# Design review: a minibinder for a YlxR family protein

The target is a YlxR family protein from Acidimicrobiales.

Target sequence: MPPTRPPKAATTSGDTAGPVRTCVGCRQRHDQADLVRITRSDEGSLLVGRTLPGRGAWLCRASASCLDLAVRRNGFARSLRAPVSATALAELRSALDAGQGS

Starting binder: SLEEAEEELLDLGDAAADQVFIIDGKLKKGDLRKIDKKIDRQYRNLRKAIKTRGAKLVESTIDDAKDQLDFVRELAKAN

The predicted pose of the binder on its target:
Amino acid sequence: MPPTRPPKAATTSGDTAGPVRTCVGCRQRHDQADLVRITRSDEGSLLVGRTLPGRGAWLCRASASCLDLAVRRNGFARSLRAPVSATALAELRSALDAGQGS
Amino acid sequence: SLEEAEEELLDLGDAAADQVFIIDGKLKKGDLRKIDKKIDRQYRNLRKAIKTRGAKLVESTIDDAKDQLDFVRELAKAN
């Protein structure tokens, strides 16, 4: 019985107690760990950061299809309750691509 | 610790906003506007509490955030 690492997330699949959020692209609920948090700055930029204070929008991690859905459905503006420019969306896509370099 | 409290506060605020996002299509326009204003105020208070880094202010803001989350969840049950 080698209990070298107690895996919280691996104990059960149907009884998750962690926070869940709704992806602004696909509108499915996921564990917060599977999503990235995006906040709108005062200047209108979209910033990625789990601890940034401000209203957050959540997007499936490493999912180009969910980003495309969010752009097409205006999901960021709806979730953040503020307008989001095409420039801000392009900058967000670039930032997310850079963060995927694992 | 203060860092854990700040994380909890942000998580509570995000939970309330997420709940509103789920039900916004079911709410009357006036009700949505009212809850949006409450959510925005809560995020301003949260930002202020974290920026100030005062443990007592963060704790009282957590209490307010819990009340707001309860309110939004009750609103969801009614719709």

All structures and effects described here are computed predictions, and binding has not been measured.

## 1. L32W

L32, in the binder's second helix, rests against target R81. Replacing it with tryptophan is predicted to be neutral, so the parent sequence stays. The larger ring only grazes R81. Elsewhere, binder A17 and I50 gain contacts while D11, I39 and R47 lose some, and these shifts may cancel out.

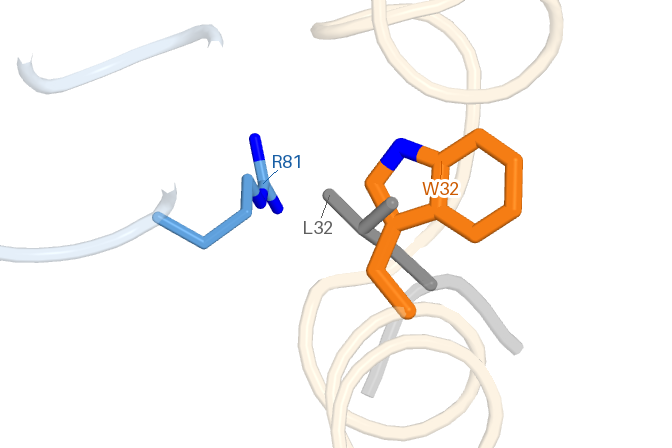
L32W beside target R81, with the old side chain in gray, the new one in orange and target residues in blue, as in all close-ups. Here and below, any dashes link polar atoms that lie close in one sampled model; the description keeps to bonds found in a majority of the models.

## 2. D36E

D36, also in helix 2, forms salt bridges with target R55 and R81. Lengthening it to glutamate is predicted to be deleterious. E36 keeps both bridges, but binder I39 loses target R55 and binder R47 loses its bridge to target D42. The longer side chain may satisfy the arginines only by displacing the helix a little.

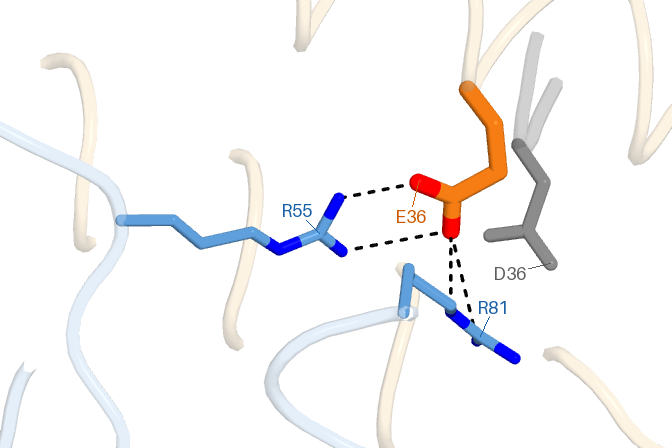
D36E with target R55 and R81.

## 3. L10W+F21E+L46I

In the binder's first helix, L10 lies against target R37 and T51, and F21 against T22, V24, R78 and S79. L46, in helix 2, meets target P53. The combination is predicted to be strongly deleterious. The mutant has no reliable placement on the target. Trading an aromatic ring for a charge beside V24 is a plausible cause, but the three changes cannot be separated.

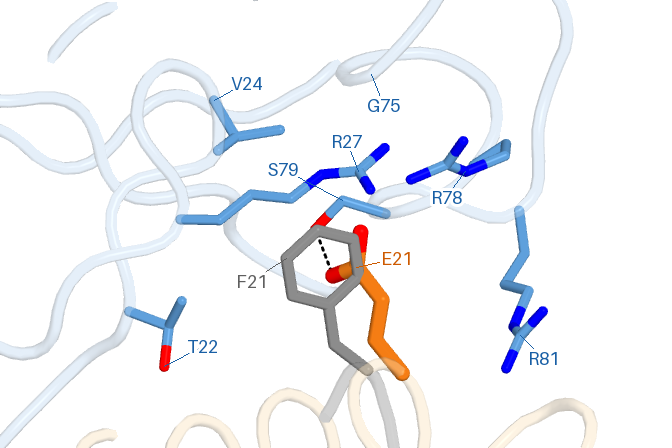
F21E among target T22, V24, R78, S79 and nearby residues.

## 4. D14P

Binder D14, midway along helix 1, makes a salt bridge with target R37 and touches W58. The prediction for proline is strongly deleterious. No trustworthy complex emerges. Proline removes the charge and cannot donate the backbone hydrogen bond that a helix needs, so it probably harms both the contact and the helix carrying it.

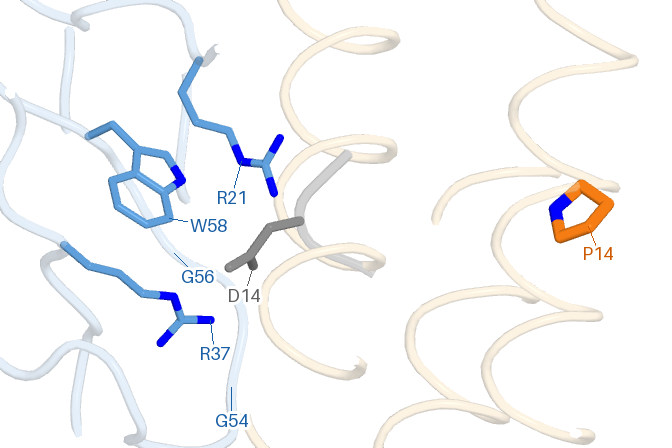
D14P laid onto the earlier design's pose, near target R21, R37 and W58.

## 5. F21V

This mutant changes only binder F21, whose ring sits against target T22, V24, R78 and S79. Valine is predicted to be strongly deleterious. The binder's position becomes uncertain, which suggests that hydrophobicity alone is not enough here. Valine lacks the ring's reach and broad face, and its branched shape is less suited to a helix.

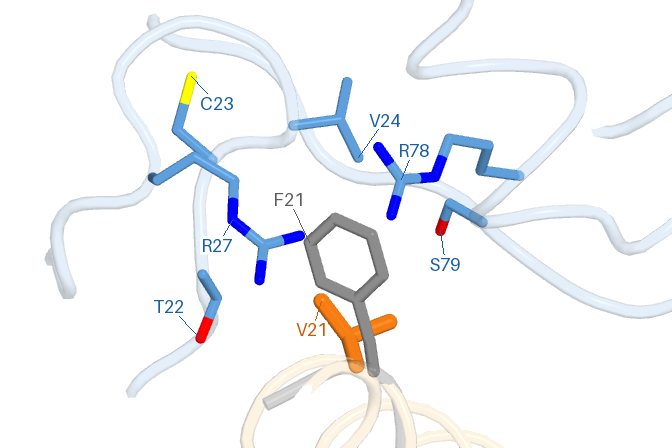
F21V with target T22, V24, R78, S79 and their neighbors.

## 6. D18T

Binder D18, in helix 1, lies against target R21 and hydrogen bonds to both the side chain and backbone of T22. A threonine here is predicted to be deleterious. T18 touches T22 without those hydrogen bonds. Binder D11 and D14 pick up contacts, but F21, L46 and R47 lose some. The carboxylate probably holds helix 1 in register against the target strand.

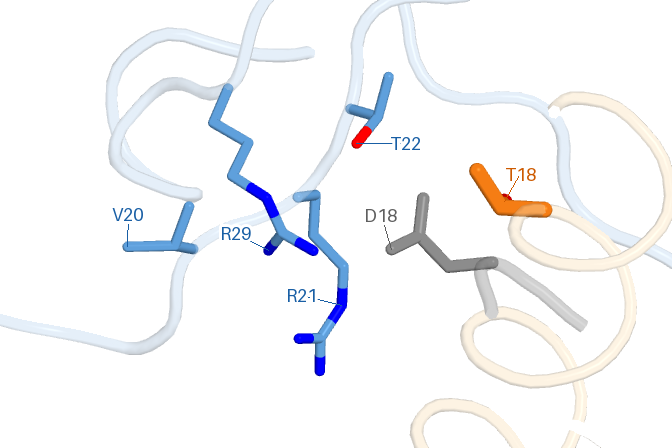
D18T near target V20, R21, T22 and R29.

## 7. L10W+A15Y+I39W

Binder L10 contacts target R37 and T51, A15 just brushes R21, and I39 leans on R55. Making all three aromatic is predicted to be strongly deleterious. The mutant cannot be placed with confidence. Crowding is a reasonable guess, though no single change can be blamed, including L10W, which is never tested alone.

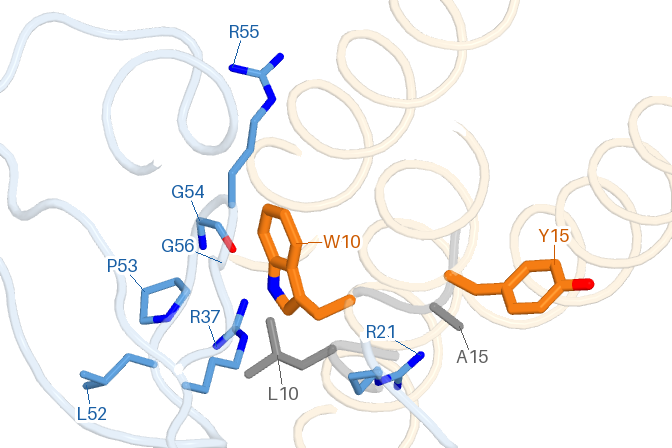
L10W and A15Y near target R21, R37 and the stretch from L52 to G56.

## 8. F21N

Asparagine replaces the binder ring that covers target T22, V24, R78 and S79. The predicted effect is deleterious. N21 touches target S79, hydrogen bonds to S79 and R81, and makes a backbone hydrogen bond with R27, but it leaves T22 and V24. These polar contacts apparently do not make up for the lost aromatic surface.

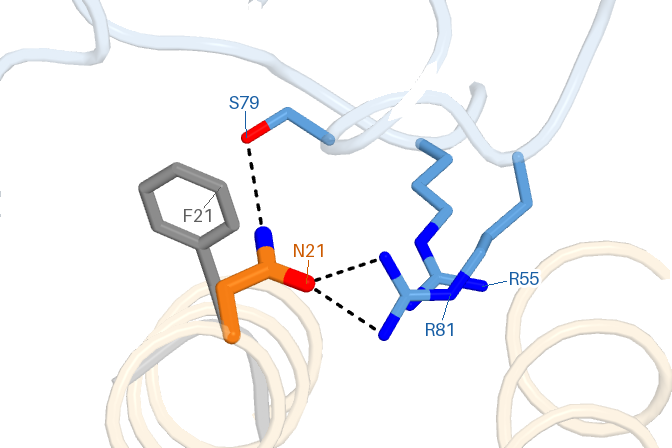
F21N with the old binder laid onto the new pose, near target R55, S79 and R81.

## 9. D36Q

Binder D36, the partner of target R55 and R81, becomes glutamine. This change is predicted to be strongly deleterious. No dependable binding pose remains. Glutamine is about as long as the glutamate of mutant 2 but uncharged, and it fares worse. The comparison suggests that negative charge matters most here, with the shorter side chain preferred.

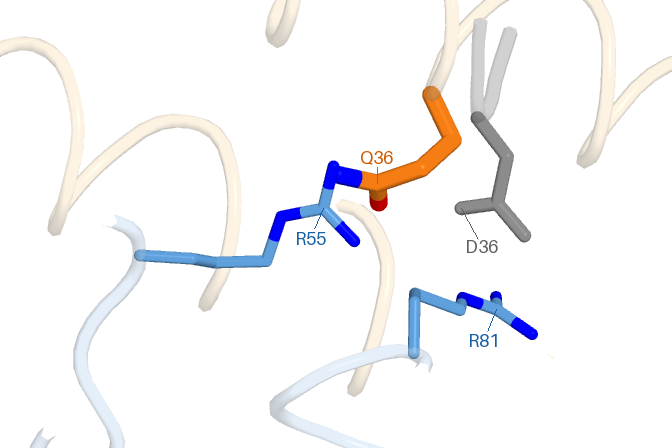
D36Q with target R55 and R81.

## 10. I22K+Q42N+G54D

Binder I22, in helix 1, makes only glancing contact with target T22 and R29. Binder Q42 in helix 2 and G54 in the following loop have no consistent target partner. Together the changes are predicted to be beneficial, and this mutant becomes the parent sequence.

K22 sits near the like charge of target R29, while N42 and D54 still have no partner. Binder A17 gains contact with target R55, and I39 and L46 lose their hold on R55 and P53. These contacts do not explain the gain, and no single change can take the credit.

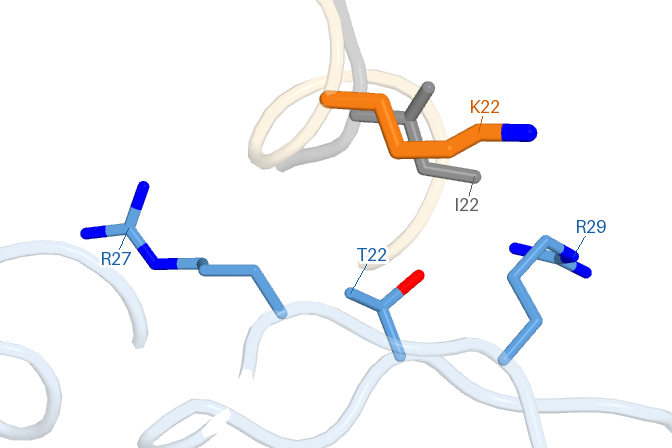
I22K near target T22, R27 and R29.

## 11. G13A

Binder G13 lies within helix 1 and makes no lasting contact with the target. Alanine is predicted to be beneficial and is carried forward in the new parent sequence. A13 has no target partner either, although binder L46 regains target P53. Alanine favors a helix much more than glycine does, so it probably steadies the segment that presents L10, D14 and D18.

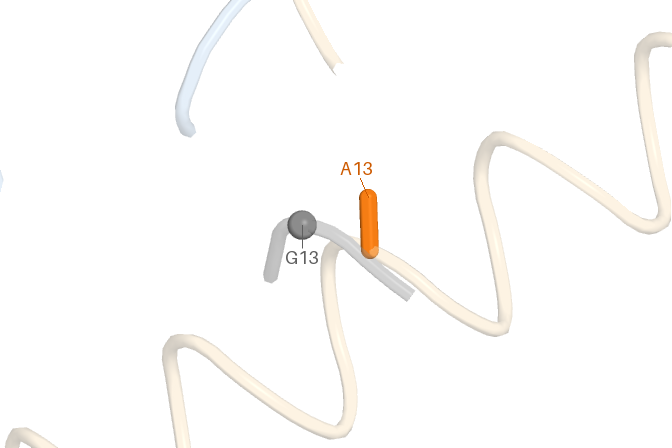
G13A, with no target residue close enough to be drawn.

## 12. G25D

Binder G25, late in helix 1, only skims target R78. Aspartate is predicted to be neutral, leaving the parent sequence unchanged. D25 stays at the fringe of R78 without forming a salt bridge. Meanwhile, target R29 loses the bridge to binder D18 and the contact with K22 that it has in the parent sequence. Simply placing an acid near an arginine seems insufficient.

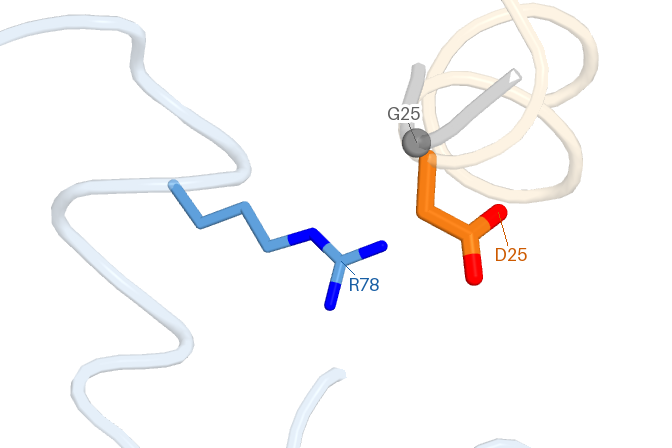
G25D beside target R78.

## 13. I39E

In the current parent sequence, binder I39 in helix 2 is only lightly in touch with target R55. The change to glutamate is predicted to be deleterious. E39 does form salt bridges with target R55 and R81, and binder R47 gains target G54, but binder L32 and I50 lose R81 and P53. Binder D36 already pairs with both arginines, so another acid may compete with it while giving up nonpolar packing.

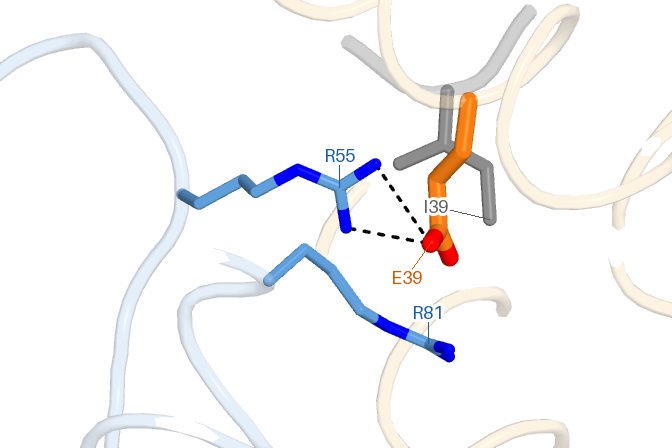
I39E with target R55 and R81.

## 14. F21A+D24E+D70Q

Binder F21 now rests on target T22, V24, R27 and S79, and D24, a turn further along, bridges to R78 and R81. D70, in helix 3, has no regular target contact. The mutant is predicted to be deleterious.

A21 loses the ring's contacts, E24 keeps only the R81 bridge, Q70 remains unengaged, and binder L32 leaves R81. Loss of the ring fits the earlier results at position 21, though it is not isolated here. Since this mutant suffers less than F21V did against its own parent sequence, size alone may not rank the replacements.

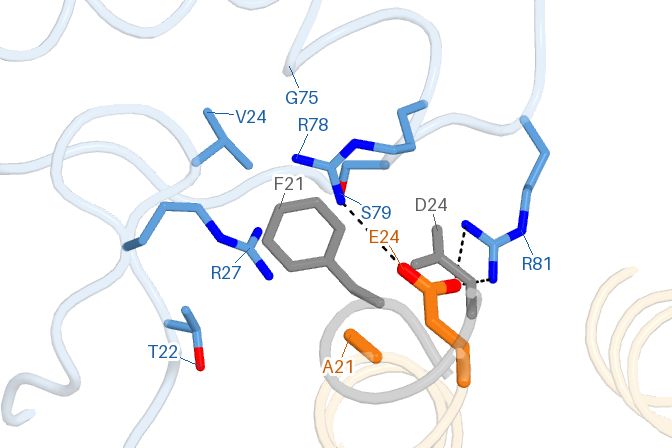
F21A and D24E near target T22, V24, R27, R78, S79 and R81.

## 15. K56E

Binder K56, in helix 3, has no stable contact with the target. Reversing its charge gives a neutral prediction, and the change is not kept. E56 also finds no partner, and binder L10 loses its contact with target R37. Extra negative charge away from the interface appears to offer little, even against an arginine-rich target.

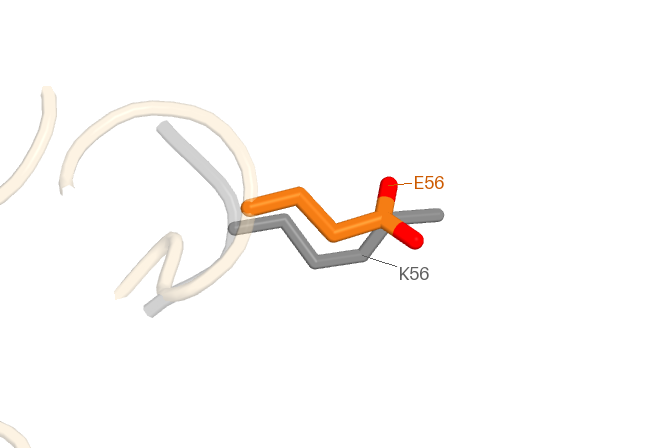
K56E, with no target residue near enough to be drawn.

## 16. A17Y

Binder A17, in helix 1, fits against target R55. Tyrosine at this position is predicted to be strongly deleterious. Y17 still meets R55 and also reaches target S79, hydrogen bonding to its backbone, while binder L32 loses R81. The added contacts do not account for so large a drop. The ring may crowd R55, which binder D36, D40 and Y43 also engage.

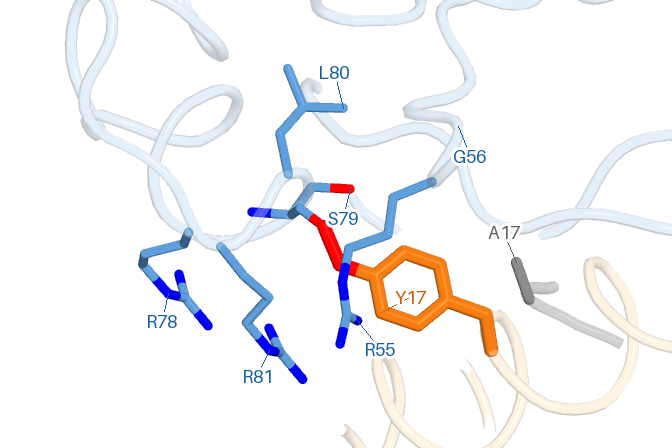
A17Y near target R55, G56 and the stretch from R78 to R81.

## What this target wants from a binder

The best design is mutant 11, which carries G13A+I22K+Q42N+G54D. It is predicted to be much better than the starting binder, with a confidently modelled interface.

Final binder: SLEEAEEELLDLADAAADQVFKIDGKLKKGDLRKIDKKIDRNYRNLRKAIKTRDAKLVESTIDDAKDQLDFVRELAKAN

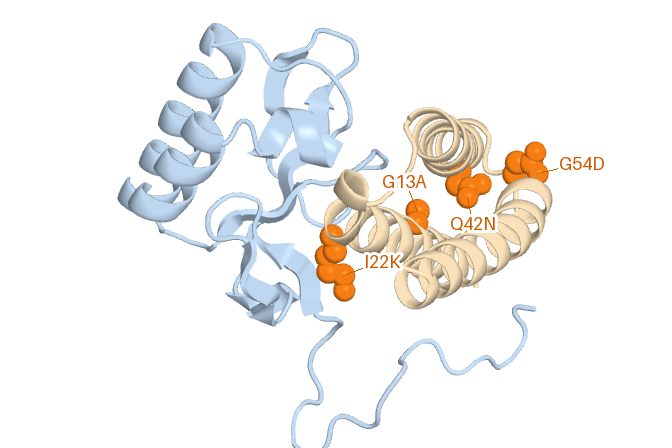
The final complex, with the target in pale blue, the binder in pale orange and the side chains that differ from the start as orange spheres.

The predictions favor two helices that set short acidic side chains against the target's arginines, with nonpolar contacts around them. In helix 1, they favor D14 against target R37, D18 hydrogen bonded to target T22, and the aromatic F21 over target T22, V24 and S79. Small residues suit positions 13 and 17, with alanine apparently supporting the helix at the first and leaving room for target R55 at the second. In helix 2, they favor aspartate at 36, between target R55 and R81, over both glutamate and glutamine.

Other contacts complete the modelled interface but are not tested individually. Binder L10 meets target R37 and T51, D24 pairs with R78 and R81, D40 and Y43 engage R55, and R47 pairs with D42. Binder L46 and I50 cover target P53. Positions 25, 32 and 56 tolerate the changes tried.

The predictions argue against proline in helix 1, smaller or polar replacements for F21, a bulky ring at 17 and another acid at 39. New salt bridges and hydrogen bonds do not by themselves signal a better design here, and the only single change predicted to be beneficial makes no steady contact with the target.